The binder covers a patch of strands and bordering loops on its target, a DUF3237 domain-containing protein from a Gammaproteobacteria bacterium. Much of this surface is hydrophobic, with acidic side chains scattered among the nonpolar ones.

The target's sequence is: MTVELVPLATARITLKEPLILEGTPMGTRMIFEVSEAEYFGDRLAGKLKGQAAADWLLVGPNNVGTLDIRATLETHDGALIYSAYKGRTDLSIAGSPIYVAPLYETGDERYLWLSKIQCVAKGIVEDNILNYEIYELK

The starting design, an 80-residue minibinder, is: GISNWSKEEFEEAIRLAPKMDKEEFIPVLIDYLKKEPDVDFTPESAKKVKKFVKKMNIYSFYAMASKLIIKVKKELKLLQ

Computed backbone of the complex, before any changes:
């Protein structure tokens, strides 16, 4: 059995300054709202829709960041696609990539195939700009 | 002004850095580095510090409490 990564899209995501909740029962929660997002790809292209988009990052005791992301995008041709997913980053390393496993939900028949696949993505962050390369896992 | 801070006040400001945005933090960090005895701070050092902090991964910036000073010193190549 082999696994293949098929390119799906790239994304450029702009993060706002976080809300930081220290000393919670779960650890330190950092909430990074998304102000802009754009997706580029032959099979998926679109932009952030609405204001309900953020990463509810949890910082663990060993500086392991667990990303917890929700957002909705509107495709270039008007479909709404909800995305919710988790990921990891090593916050002890300033240049550490972000690794996530995006899932997509939609009722738009043009994009139902997207709800049936598992994705993975690698992200690089410079300042407050996160750039993803998103792959379909086959 | 930061120019009148004691060493203790400056160290407290650095410990609180995760609660500042980068624009607020940059002058605090620069003033700290000017006073640090193992740092050969030059006229160009402030520009390099600003560029380095501005480009830092925002997740890492806010997660790294007291380690940021060491990272910036390495970027400036002032530590031997």
């Amino acid at each position: 059995m082999t696994v293949e990564l098929v390119p799906l899209a790239t994304a450029r995501i702009t993060l706002k300054e976080p809300l930081i909740l220290e000393g919670t029962p779960m650890g330190t929660r950092m909430i990074f709202e998304v102000s802009e997002a754009e997706y580029f790809g032959d099979r998926l292209a679109g932009k952030l829709k609405g204001q309900a988009a953020a990463d509810w990052l949890l910082v663990g005791p060993n500086n392991v960041g667990t990303l917890d992301i929700r957002a909705t995008l509107e495709t270039h041709d008007g479909a709404l696609i909800y995305s919710a997913y988790k990921g990891r980053t090593d916050l002890s390393i300033a240049g550490s990539p972000i690794y996530v496993a995006p899932l997509y939900e939609t009722g738009d028949e043009r994009y139902l195939w997207l709800s049936k696949i598992q994705c993975v993505a690698k992200g690089i962050v410079e300042d407050n700009i996160l750039n993803y390369e998103i792959y379909e896992l086959k | 002004g930061i120019s009148n801070w004691s060493k203790e006040e400056f160290e407290e400001a650095i410990r609180l850095a995760p609660k500042m945005d980068k624009e607020e933090f940059i002058p605090v960090l620069i003033d700290y580095l000017k006073k640090e005895p193992d740092v050969d701070f030059t006229p160009e050092s402030a520009k390099k510090v600003k560029k380095f902090v501005k480009k830092m991964n925002i997740y890492s910036f806010y997660a790294m409490a007291s380690k940021l000073i060491i990272k910036v010193k390495k970027e400036l190549k002032l530590l031997q």

Most contacts come from the binder's fourth helix and the loop before it. All structures and binding outcomes here are computed, not measured. Each mutant is made from, and compared with, the best design so far, which we call the template.

Q: How does S66K, in the binder's fourth helix, alter the interaction?

A: The predicted interaction is essentially unaltered. S66 has no steady target contact, and the mutant cannot be placed reliably, so contacts offer no explanation. We keep serine.

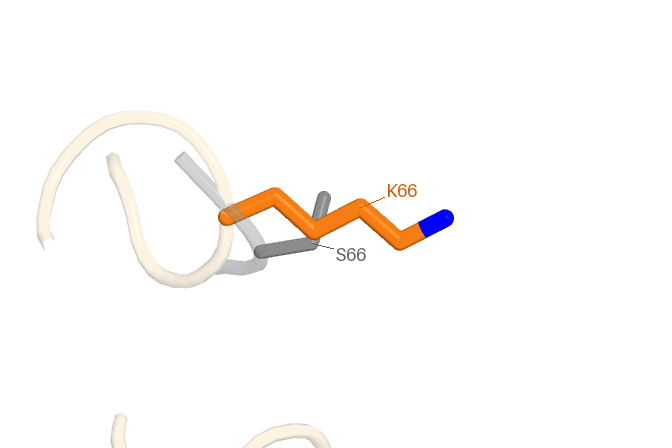
S66K, with the old side chain gray and the new one orange; target residues, blue in the close-ups, are too distant to appear here. The close-ups each come from a single predicted structure, whose polar contacts are dashed; the text follows the consensus of the predictions, so the two can differ.

Q: Suppose we swap in S60T, early in that helix. Is that an upgrade?

A: No, it is predicted to be a wash. Serine grazes target L91, I93 and A94. Threonine, a methyl group larger, rests against L91 and A94 and hydrogen-bonds to the A94 backbone, without evident benefit. The template stands.

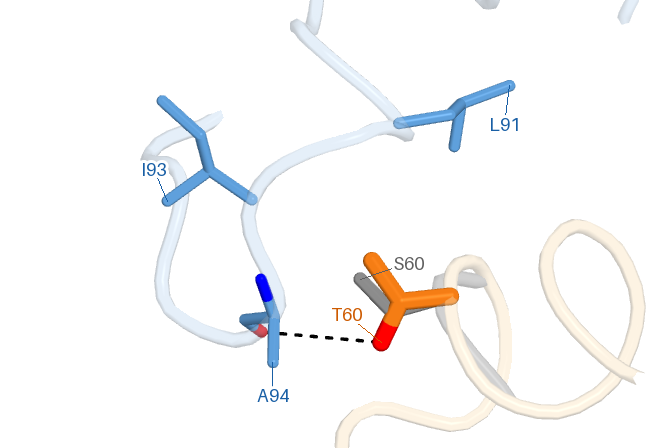
S60T beside target L91, I93 and A94.

Q: How does Y59F, next door, affect engagement with the target?

A: Modelled engagement stays about the same. Tyrosine lies among target L15, F32, L57, L67, I98 and V125 and hydrogen-bonds to D55. Phenylalanine loses D55 and L67 but keeps the rest, suggesting that the hydroxyl is dispensable. Y59 remains.

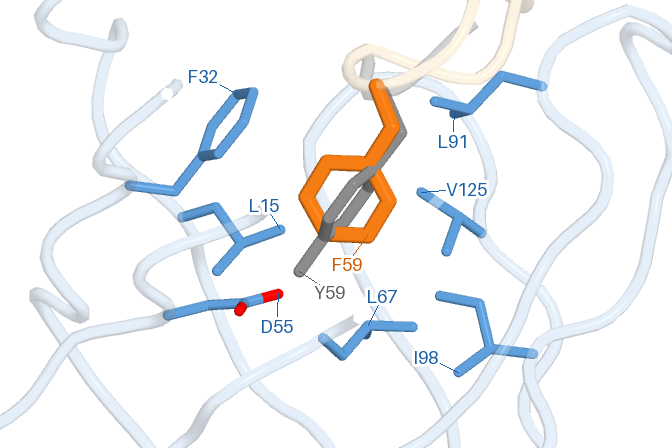
Y59F among target L15, F32, D55, L67, I98 and V125.

Q: What does A65K, further along the helix, do to the favourability of binding?

A: Predicted favourability goes up. Alanine has no lasting partner, whereas lysine reaches E22, in a target loop, and forms a salt bridge. That charge pairing plausibly explains the gain, and A65K enters the template.

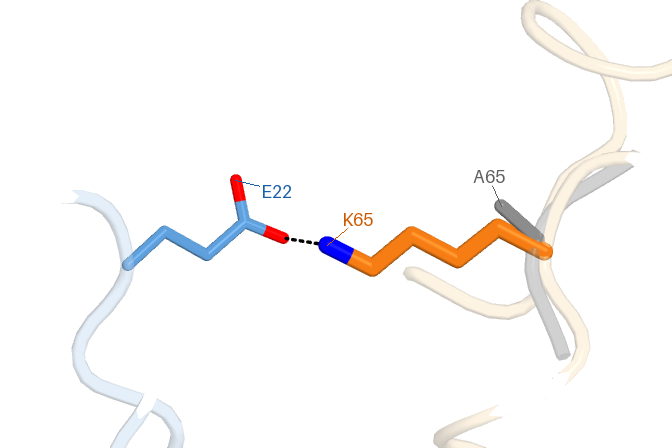
A65K with target E22.

Q: How does a mutant with N57Y in the loop and M64G in the fourth helix compare with the template?

A: Its predicted affinity falls far short. In the template, N57 rests on target V125, and M64 brushes target L91 and A94; the mutant has no dependable pose. Tyrosine might crowd the loop and glycine might loosen the helix, but we cannot separate their effects. Neither is kept.

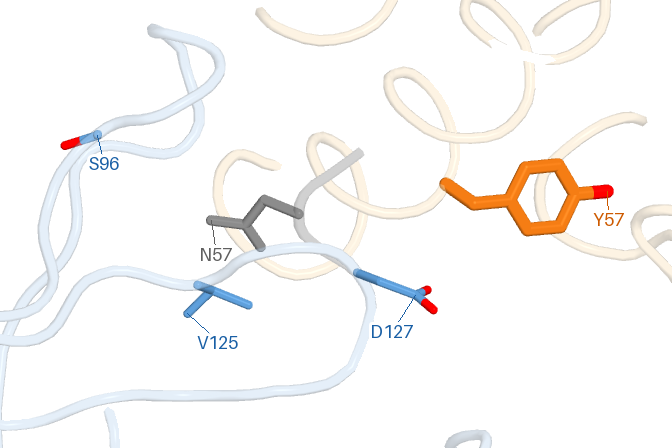
N57Y, laid onto the earlier design's pose, near target S96, V125 and D127.

Q: How does I58V, at the start of the fourth helix, alter the interaction?

A: The computed interaction is diminished. Both residues touch target F32, D127 and N128 and share a backbone hydrogen bond with D127. Valine, one carbon smaller, may fill the space less well, and binder Y62 also stops packing against target E17. We retain isoleucine.

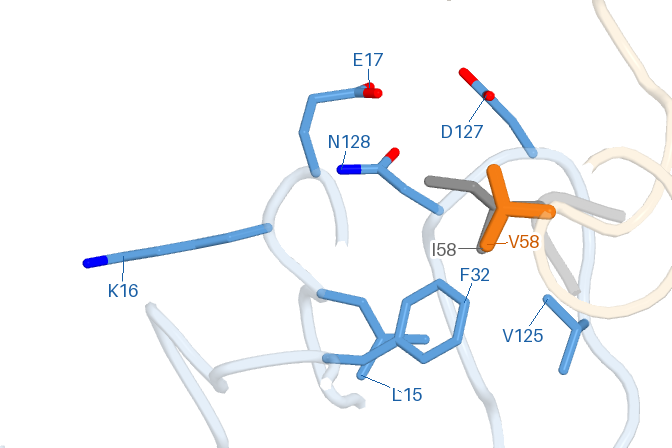
I58V near target E17, F32, D127 and N128.

Q: Suppose we combine K55Y, in the third helix, with S60V. Is that an upgrade?

A: No, the prediction hardly moves. Binder position 55 bonds to target D127 through its backbone, which either residue can supply. Valine at 60 settles against target L91 and A94, where serine only skims I93, A94 and G95. Neither change is carried forward.

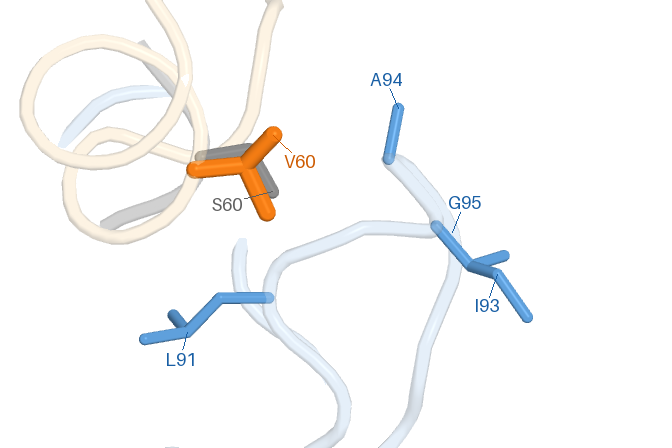
S60V beside target L91, I93, A94 and G95.

Q: How would Y59R affect engagement?

A: It weakens predicted engagement. Arginine forms a salt bridge with target D55 and still touches F32 and L57, but gives up L15, L67, I98 and V125. New contacts from binder P18 to target E22, and from binder F52 and M56 to target A94, do not compensate. A charge probably suits this largely nonpolar pocket poorly, and tyrosine stays.

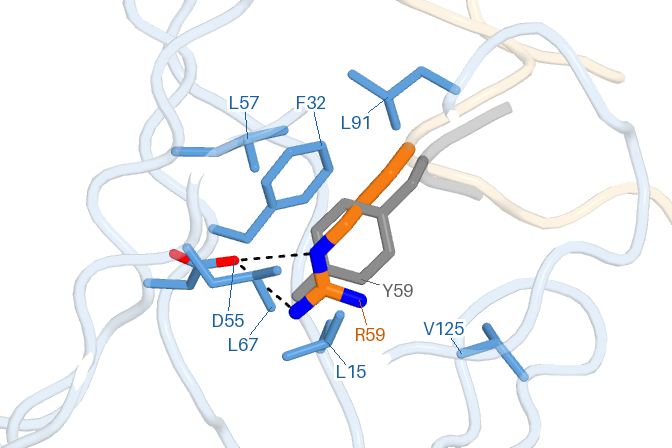
Y59R among target L15, F32, D55, L57, L67 and V125.

Q: How is the favourability of binding affected by Y59M?

A: It is computed to be about unchanged. Methionine keeps only target F32, L57 and I98 from tyrosine's contacts. Taken with phenylalanine and arginine, this suggests that hydrophobic character matters more here than a ring or a bond to target D55. The template holds.

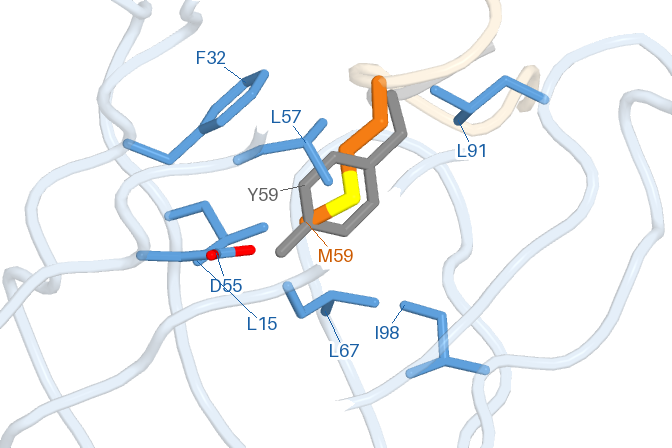
Y59M among target F32, D55, L57 and I98.

Q: How does Y62A, a helical turn away, compare with the template in affinity?

A: It is predicted to outperform the template. Tyrosine hydrogen-bonds to target E17 and lies against P18, I20 and M30; alanine touches just M30 and F32. But the binder also shifts. Its N57 now bonds to the backbone of target V125 and meets E126 and D127, while target D127 loses its salt bridge to binder K22, its backbone bond to binder K55 and its packing with binder I58. Removing the ring may let the helix sit more comfortably. Y62A joins A65K in the template.

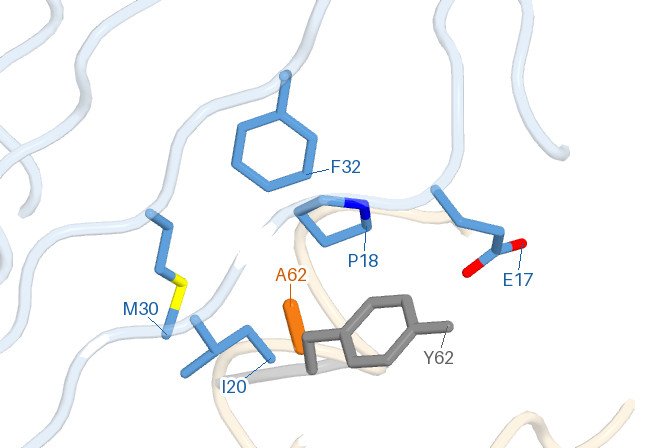
Y62A with target E17, P18, I20, M30 and F32.

Q: How does the charge reversal K65E alter the interaction?

A: The predicted interaction is greatly diminished. In the shifted template, K65 merely brushes target I20, and the mutant yields no trustworthy pose. Lost contacts explain little, though repulsion from nearby target E22 is a reasonable guess. Lysine stays.

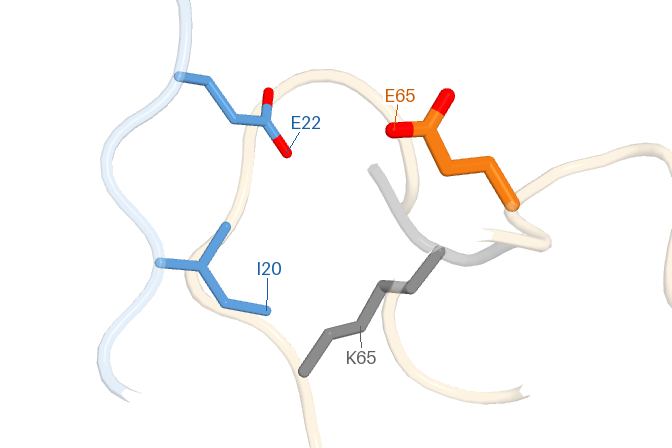
K65E near target I20 and E22.

Q: Suppose we try S66K on the present template. Is that an upgrade?

A: No, it is a large predicted downgrade. Serine lightly touches target E22, T28 and M30, and the lysine mutant cannot be placed with confidence. The change was neutral earlier, so perhaps the shift leaves a long side chain less room. We do not adopt it.

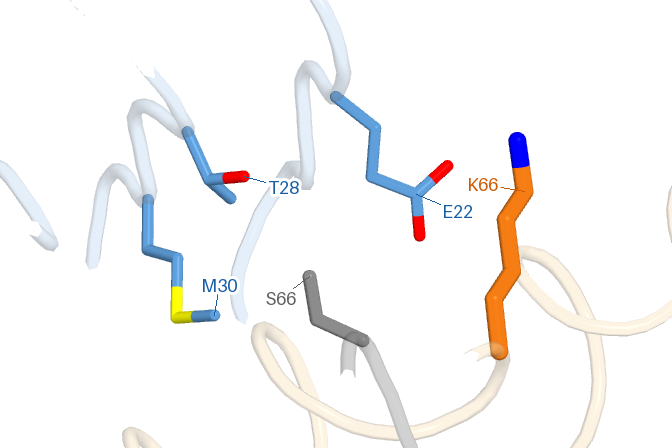
S66K, laid onto the earlier design's pose, near target E22, T28 and M30.

Q: How would I58L affect engagement?

A: Modelled engagement weakens sharply. Like isoleucine, leucine touches target L15, E17, P18, F32 and N128 and keeps the backbone bond to D127. Binder D21 gains contact with target E17, binder K22 regains its bridge to target D127, and binder S60 loses target A94. These contacts do not explain so large a drop, though the side chain's branching may matter. I58 remains.

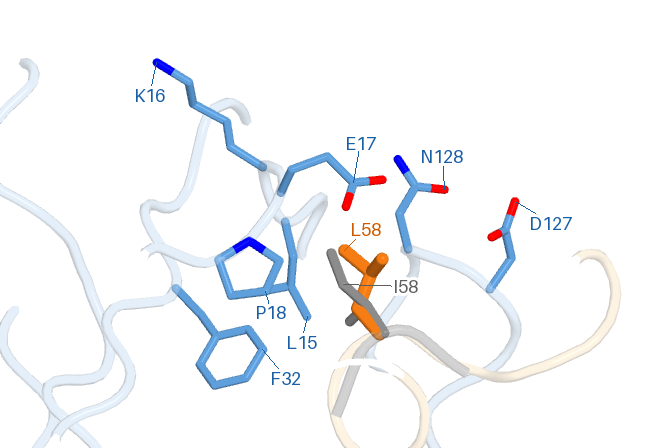
I58L among target L15, E17, P18, F32, D127 and N128.

Q: What does A62L do to the favourability of binding?

A: Predicted favourability drops steeply. Alanine sits against target M30 and F32, while leucine gives no reliable pose. Since alanine also beats tyrosine, this spot seems to prefer a small residue. We keep A62.

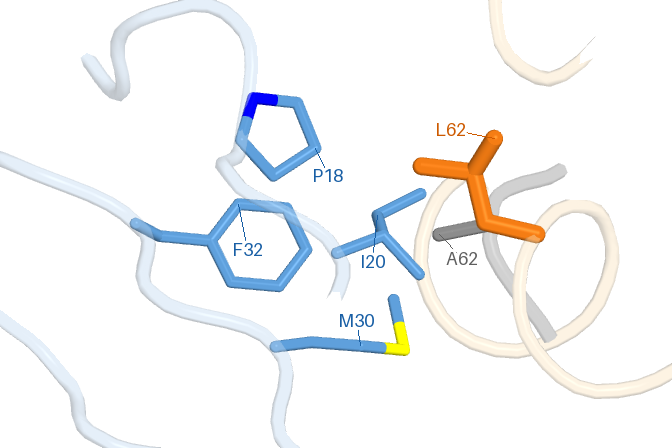
A62L near target P18, I20, M30 and F32.

Q: How does Y59S with I69V, both in the fourth helix, compare with the template?

A: Its expected affinity is far lower. Y59 fills the hydrophobic pocket and bonds to target D55, and I69 leans on target E22; the mutant's placement is uncertain. Small, polar serine would plausibly leave the pocket empty, but neither change is tested alone. Both are dropped.

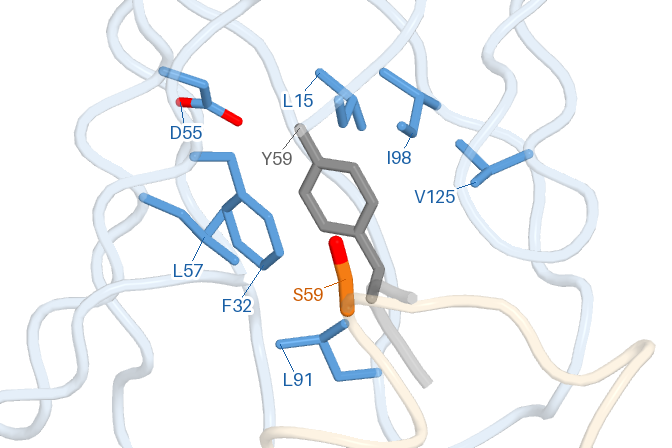
Y59S among target L15, F32, D55, L57, I98 and V125.

Q: How does S66K together with its neighbour K67N alter the interaction?

A: The predicted interaction is enhanced. Where serine made only glancing contacts, K66 lies against target T28, M30 and V59 and hydrogen-bonds to target N63. Binder N67 also bonds to N63, which K67 only grazed. Elsewhere, binder K65 settles onto target I20 and binder K73 forms a salt bridge with target E22, while binder Y59 loses target L67.

S66K alone fares far worse on this same template, so K67N makes the difference when K66 is present, perhaps by relieving crowding or repulsion between adjacent lysines. K67N alone is untested. Both changes are kept.

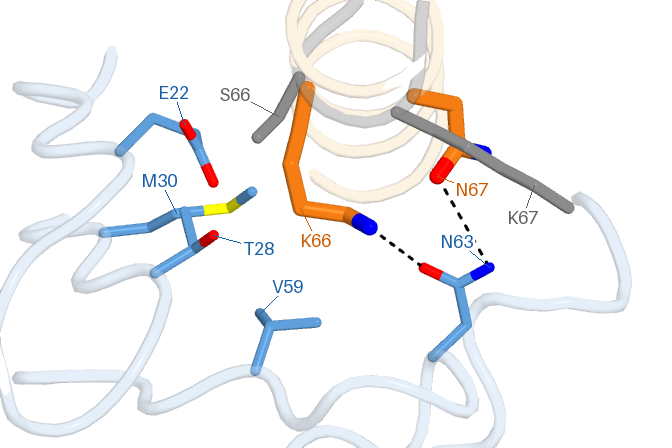
S66K and K67N with target E22, T28, M30, V59 and N63.

The best design overall carries Y62A, A65K, S66K and K67N. Its interface is modelled with confidence, and it is predicted to bind far better than the start.

Its sequence is: GISNWSKEEFEEAIRLAPKMDKEEFIPVLIDYLKKEPDVDFTPESAKKVKKFVKKMNIYSFAAMKKNLIIKVKKELKLLQ

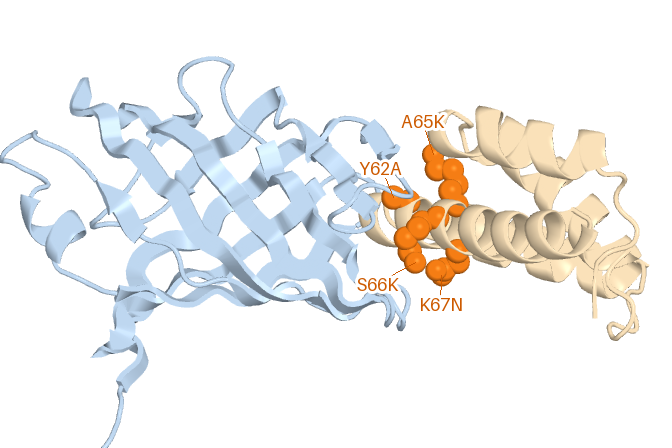
The final complex, with the target pale blue, the binder pale orange and side chains that differ from the start as orange spheres.

What, then, does this target want from a binder? The predictions favour a helix anchored by isoleucine at 58, with its backbone bonded to target D127, and by a large hydrophobic residue at 59 against target F32, L57 and I98. Just ahead of these, binder N57 holds the backbone of target V125. Further along, they favour small alanine at 62 over target M30 and F32, lysine at 65 near target I20 and E22, and binder K66 paired with N67, both bonding to target N63. Extra packing at binder position 60 brings no evident gain.

On the binder, they disfavour valine or leucine at 58, arginine at 59, bulk at 62, glutamate at 65 and, once A62 is present, K66 beside K67. The pairs N57Y with M64G and Y59S with I69V are also predicted to be costly.